How does a nanobody grip a helical surface where greasy side chains lie among charged ones? This site on a DUF6455 domain-containing protein from Paracoccaceae mixes methionine, isoleucine and alanine with aspartate and arginine, which are costly to bury without a polar partner. All structures and binding effects here come from computation, not experiment.

Target: MKPLGEPRRHFWLVQKMAQKQGVDLIGAMARGDLDQADWAGIVTRCRGCTGAEVCAQMPEQGGPGELPEYCRNRERFRILLADQIMAENI

Starting nanobody: EVQLVESGGGLVQTGDSLRLSCAASGSDISGLPAAWFRQAPGKQRELVARVSSGNRINYADFAKVRFTISRDTAKQTVYLQMSSLRPEDTAVYYCAVVPDLIPYWGQGTQVTVSS

Computed backbone of the complex, before any changes:
């Protein structure tokens, strides 16, 4: 069984990806769309990712792009974005 | 292309119940966020109820006791059950969904509550 990646590194990679994609993690928690268990799962999924170096080199600036296929949180971020878009388009 | 068709509105009296329906076509709405909004003439559109992708439900304060949002994925339909209707509930009611990160709205259904 392969070891998971370093937790602190992947904690920051998750936040970098969220920022790039326009995911407001704090807002999601405030709405109840993301709890602490969900957050821990996102970080753990990222720690199992093989695309960490590609993710680390990704620019933070610019508008949201398509979620990368290598990102193991791709579907989770799409779910969070869908809930966020609903909340922002009131 | 996703299309939403609201129905079930009409003219009713204070205290009546109505069930609004929002039929979706062109996309599977299972696990997508869905919401009902309303807008009275000259007022801002306001949230009535939403169900998140995770099936968490939030209501506006005016709706918490009297209204229930639900969905039936077999029929691809979102419902708003309204009870104990009051004249201040008079508005056009819209449903919305966000398939593929794009928000879609129906044309709305008029609800008019007379005294």
């Amino acid at each position: 069984m392969k070891p998971l990646g370093e937790p602190r590194r992947h904690f920051w990679l998750v936040q970098k990806m969220a920022q790039k994609q326009g995911v407001d993690l704090i807002g999601a928690m405030a709405r109840g769309d993301l709890d602490q268990a969900d957050w821990a799962g996102i970080v753990t999924r990222c720690r199992g990712c093989t695309g960490a170096e590609v993710c680390a080199q990704m620019p933070e600036q610019g508008g949201p792009g398509e979620l990368p296929e290598y990102c193991r949180n791709r579907e989770r971020f799409r779910i969070l974005l869908a809930d966020q878009i609903m909340a922002e388009n009131i | 292309e996703v299309q939403l068709v609201e129905s079930g509105g009409g003219l009713v009296q204070t205290g009546d119940s109505l069930r609004l329906s929002c039929a979706a076509s062109g996309s599977d709405i299972s696990g997508l966020p869905a919401a009902w909004f309303r807008q009275a003439p000259g007022k801002q559109r306001e949230l009535v109820a939403r169900v998140s992708s995770g099936n968490r439900i939030n209501y506006a304060d005016f709706a918490k006791v009297r209204f229930t949002i639900s969905r039936d994925t077999a029929k691809q339909t979102v419902y708003l059950q309204m009870s104990s209707l009051r004249p201040e509930d008079t508005a056009v009611y819209y449903c919305a969904v966000v398939p593929d990160l794009i928000p879609y709205w129906g044309q709305g259904t008029q609800v008019t509550v007379s005294s």

Numbering is sequential along each chain. Initially, the binder's Pro33, Ala35, Val98 and Leu101 cover a helical patch around target Ala82, Ile85 and Met86, while its CDR2 loop makes polar contacts alongside. Each trial mutates the baseline, the best binder so far.

## Trial 1

What does S53R/L101V do?

Result: Predicted binding is much weaker, and no reliable pose emerges. In the baseline, Ser53 hydrogen-bonds to target Asp83, and CDR3's Leu101 rests against target Arg78, Leu81, Ala82 and Ile85. Arginine may be too long, or valine too short.

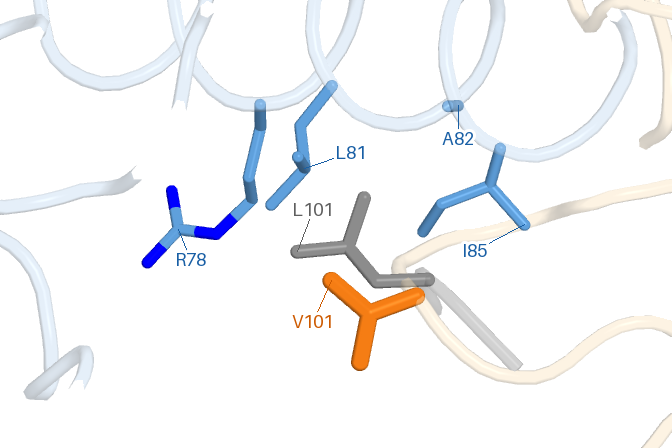
L101V beside target Arg78, Leu81, Ala82 and Ile85, with the old side chain gray, the new orange and the target blue. The close-ups each come from a single predicted structure, whose polar contacts are dashed; the discussion ignores those that don't recur across predictions.

## Trial 2

How does P33A/L101F fare?

Result: It is predicted to destabilize the complex greatly, leaving the binder's placement uncertain. Alanine may lose the close fit of CDR1's Pro33 against target Ala82, Asp83 and Met86, while phenylalanine may overfill leucine's space.

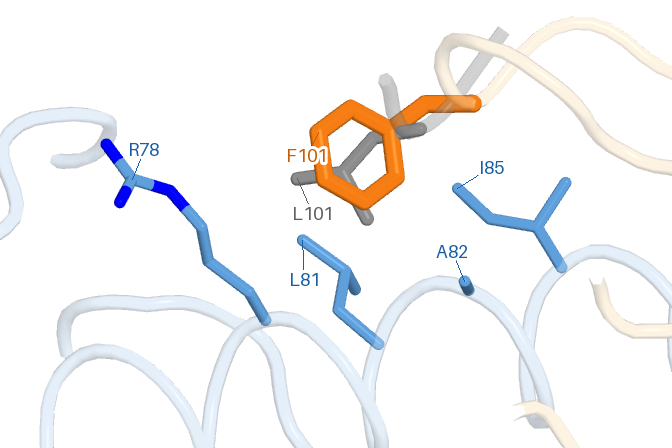
L101F with target Arg78, Leu81, Ala82 and Ile85.

## Trial 3

What follows from S52N in CDR2?

Result: Predicted binding is stronger, and the mutation is kept. Serine only grazes target Asp33 and Asp83, whereas asparagine hydrogen-bonds to Asp33, probably because its amide reaches farther. Binder Arg50 also gains contact with target Met86.

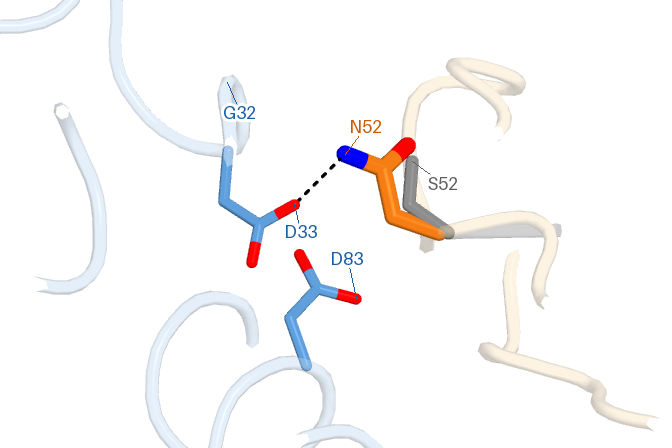
S52N with target Gly32, Asp33 and Asp83.

## Trial 4

What happens with P99S/I102T in CDR3?

Result: The modelled interaction gets stronger, and both mutations join the baseline. Neither position steadily touches the target, before or after becoming polar, so their contacts do not explain the gain. Elsewhere, binder Arg50 regains a hydrogen bond to the backbone of target Arg31.

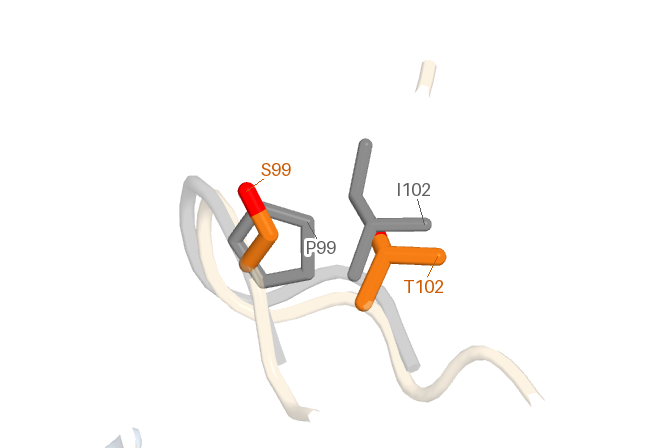
P99S/I102T, with no target residue near enough to draw.

## Trial 5

How does the complex respond to P33H/V98F?

Result: There is a large predicted loss, with no dependable pose. Pro33 and CDR3's Val98 both lie against target Ala82 and Met86. Aromatic rings may crowd this shared surface, though either mutation could be responsible.

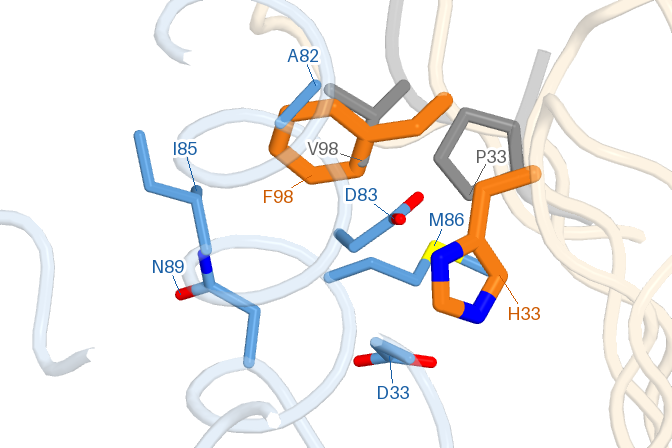
P33H/V98F with target Ala82, Asp83, Ile85 and Met86.

## Trial 6

What does V98I do alone?

Result: Predicted binding is about the same, so the baseline stands. Isoleucine meets target Ala82, Ile85 and Met86 just as valine does, suggesting room for an extra carbon but little reward for it.

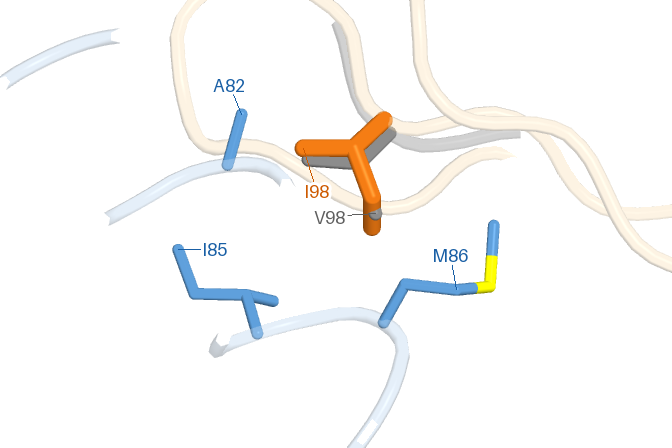
V98I with target Ala82, Ile85 and Met86.

## Trial 7

What comes of R56T/N58V/V98I?

Result: The combination is predicted to stabilize the complex and becomes the baseline. In CDR2, Arg56 gives up salt bridges to target Asp35 and Asp38 and a hydrogen bond to the Gly32 backbone; threonine merely brushes target Arg31 and Gly32. Position 58 loses its faint contact with Arg31, and Ile98 keeps valine's partners.

Binder Arg50 loses its bonds to target Arg31 and Asp33, but also escapes Arg31's nearby positive charge, which may help. Since V98I alone is neutral, the CDR2 mutations probably contribute. Exposed salt bridges can be worth little because water competes for the charges.

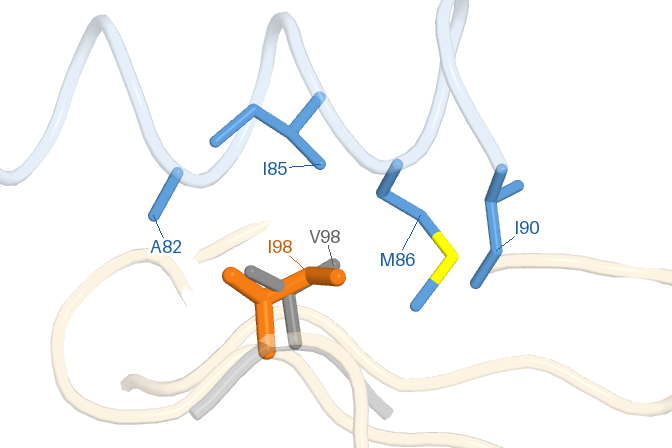
V98I with target Ala82, Ile85, Met86 and Ile90.

## Trial 8

How does N52G/I98M compare?

Result: The modelled interaction gets much weaker. Glycine loses Asn52's hydrogen bond to target Asp33 and most of its contact with Asp83, while binder Arg50 leaves target Met86 and nears Arg31 again. Met98 additionally reaches target Ile90, and binder Thr56 bonds to the target's Gly32 backbone, but more contacts need not mean a better fit.

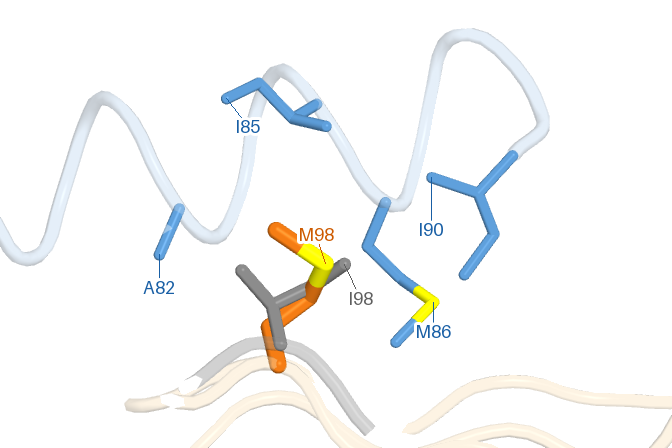
I98M with target Ala82, Ile85, Met86 and Ile90.

## Trial 9

What is the effect of A34F/S53R/T56Q?

Result: Predicted binding is far weaker, and the binder cannot be placed reliably. Ala34 and Thr56 make only glancing contacts, whereas Ser53 bonds to target Asp83 through both backbone and side chain. That makes S53R a suspect again, although phenylalanine's bulk could also distort CDR1.

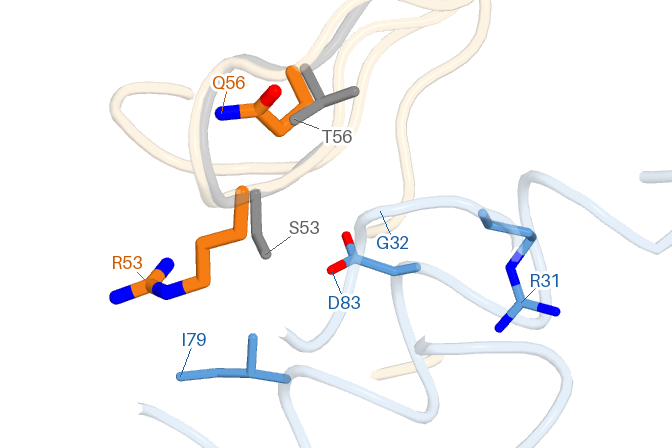
S53R/T56Q with target Arg31, Gly32, Ile79 and Asp83.

## Trial 10

Where does P33N/A96I/D100N lead?

Result: It brings a large predicted loss. Asn33 hydrogen-bonds to target Asp83 but loses proline's contact with Ala82, and Ile96 presses against target Met86. Neutral Asn100 forfeits the salt bridge to target Arg78. Binder Asn52 also loses its bond to target Asp33, and Arg50 leaves the helix to pair with that aspartate. The new contacts apparently cannot replace the old.

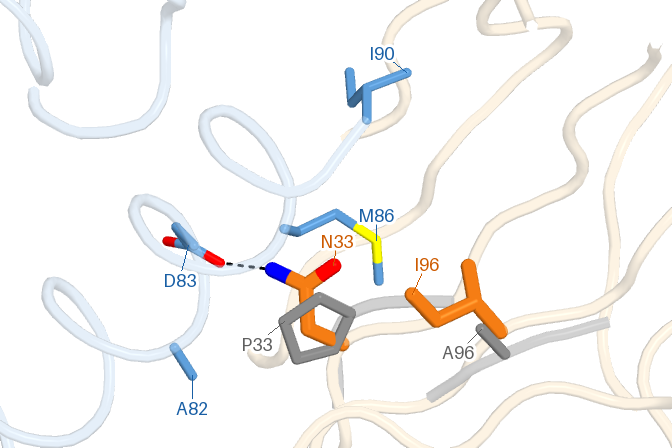
P33N/A96I with target Ala82, Asp83, Met86 and Ile90.

## Trial 11

What does T56V change?

Result: The modelled interaction is essentially unchanged, and Thr56 stays. These similarly shaped side chains both skim target Arg31 and Gly32, so threonine's hydroxyl seems to matter little.

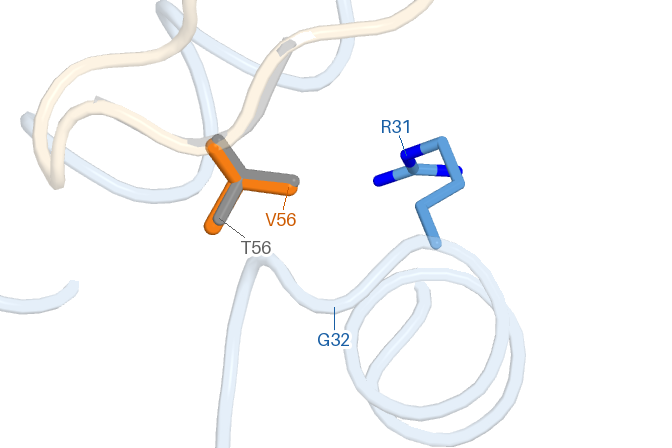
T56V with target Arg31 and Gly32.

## Trial 12

How does P33D/S53N turn out?

Result: It is predicted to destabilize the complex severely, and no trustworthy pose remains. Aspartate would put negative charge beside target Asp83, where proline offers a nonpolar ring. Asparagine may also be too long to reproduce Ser53's bonds to Asp83.

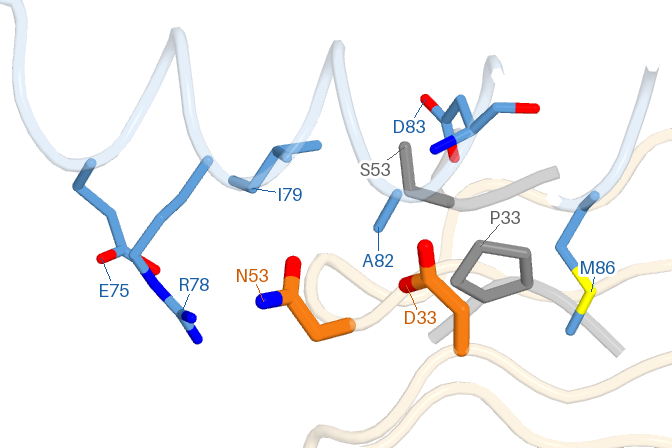
P33D/S53N with target Ile79, Ala82, Asp83 and Met86.

## Trial 13

What about A96I/I98L in CDR3?

Result: Predicted binding is weaker. Ile96 makes fuller contact with target Met86 than alanine does, and Leu98 still meets target Ala82, Ile85 and Met86. The contacts offer no clear cause; crowding at 96 or leucine's different branching might be responsible.

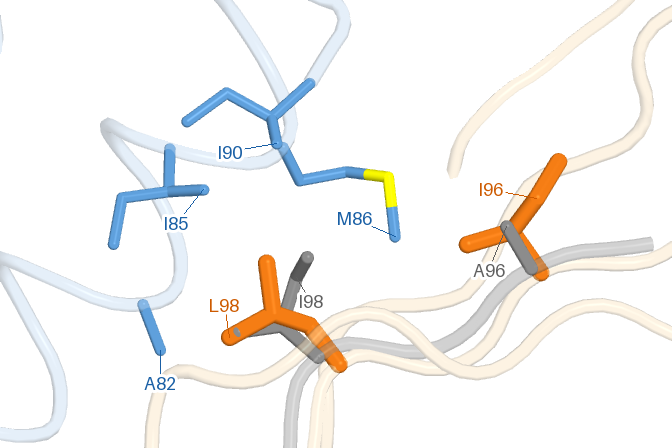
A96I/I98L with target Ala82, Ile85, Met86 and Ile90.

## Trial 14

What does R50T/P103W bring?

Result: The predicted loss is large, and the pose is unresolved. Baseline Arg50 lies along target Met86 and Ala87, and CDR3's Pro103 meets target Ile90. Threonine may lack the necessary reach, or tryptophan may not fit in proline's place.

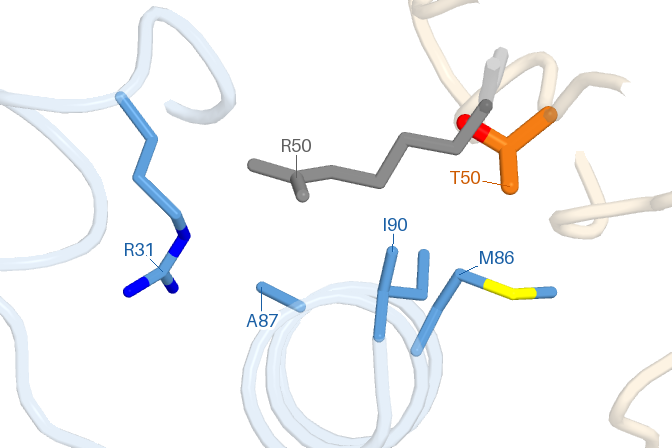
R50T with target Arg31, Met86, Ala87 and Ile90.

## Trial 15

How does A35V/N52K perform?

Result: The modelled interaction gets far weaker, with no convincing arrangement of the partners. CDR1's Ala35 already touches target Met86, so valine may crowd it. Lysine complements target Asp33 in charge, yet may overshoot the spot where Asn52 bonds to it.

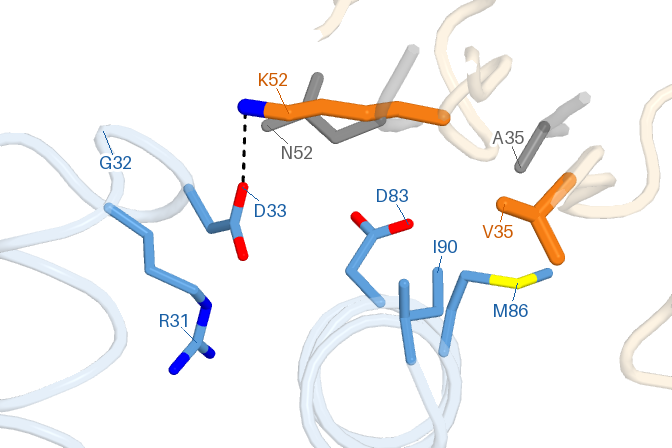
A35V/N52K with target Asp33, Asp83 and Met86.

## Trial 16

What follows from R50N/D100Q?

Result: Predicted binding is much weaker. Asn50 touches target Ile90 instead of Met86 and Ala87. Binder Leu47 also meets Ile90, while Pro103 and Trp105 lose it, suggesting a shifted fit. Uncharged Gln100 drops the salt bridge to target Arg78, as Asn100 does in trial 10, though neither trial isolates that cost.

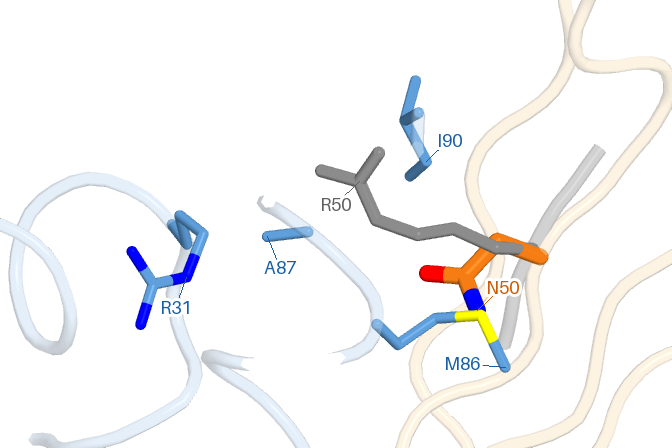
R50N with target Arg31, Met86, Ala87 and Ile90.

## Trial 17

What happens with S53D/T56A?

Result: The pair is predicted to destabilize the complex greatly, leaving its geometry in doubt. Thr56 has little contact to lose, so the likelier cause is Asp53, which would face target Asp83 with a like charge in place of serine's hydroxyl.

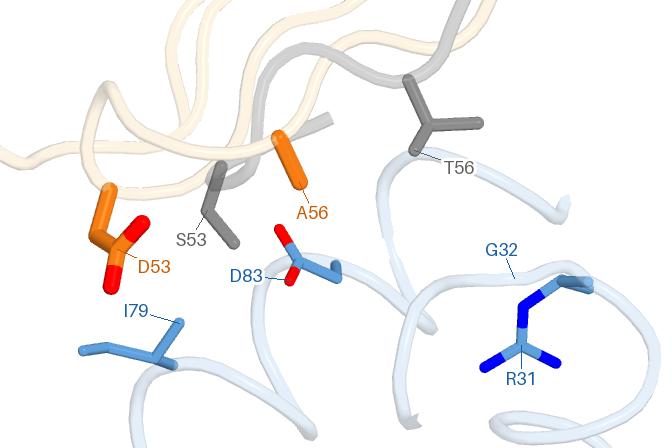
S53D/T56A with target Arg31, Gly32, Ile79 and Asp83.

## What the target wants

The best design is the baseline from trial 7, carrying S52N/R56T/N58V/V98I/P99S/I102T. Its predicted binding is far stronger than the starting nanobody's, with moderate confidence in the modelled interface.

Final nanobody: EVQLVESGGGLVQTGDSLRLSCAASGSDISGLPAAWFRQAPGKQRELVARVNSGNTIVYADFAKVRFTISRDTAKQTVYLQMSSLRPEDTAVYYCAVISDLTPYWGQGTQVTVSS

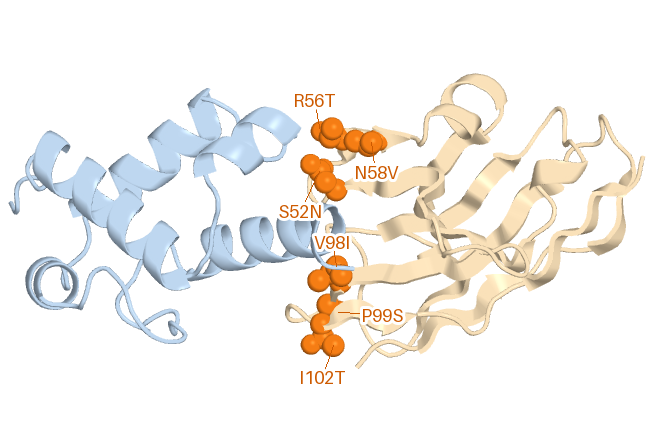
The final complex, with the target pale blue, the binder pale orange and side chains that differ from the start as orange spheres.

The predictions favor a closely fitted nonpolar surface over target Ala82, Ile85 and Met86: binder Pro33, a small Ala35, valine or isoleucine at 98, and Leu101. The binder's long Arg50 covers target Met86 and Ala87, while Phe37, Pro103 and Trp105 gather around target Ile90.

Around this patch, they favor well-placed polar partners: binder Asn52 for target Asp33, Ser53 for target Asp83, and Asp100 for target Arg78. Of these, only Asn52 has its benefit isolated by a single mutation. Binder position 56 accepts threonine or valine, and Ser99 with Thr102 is favored without steady target contact.

The predictions argue against bulk or charge at binder position 53, replacing Pro33 or Leu101, shortening Arg50, neutralizing Asp100, enlarging Ala35 or Ala96, and leucine, methionine or phenylalanine at 98. Each of these warnings is inferred from mutations made in combination.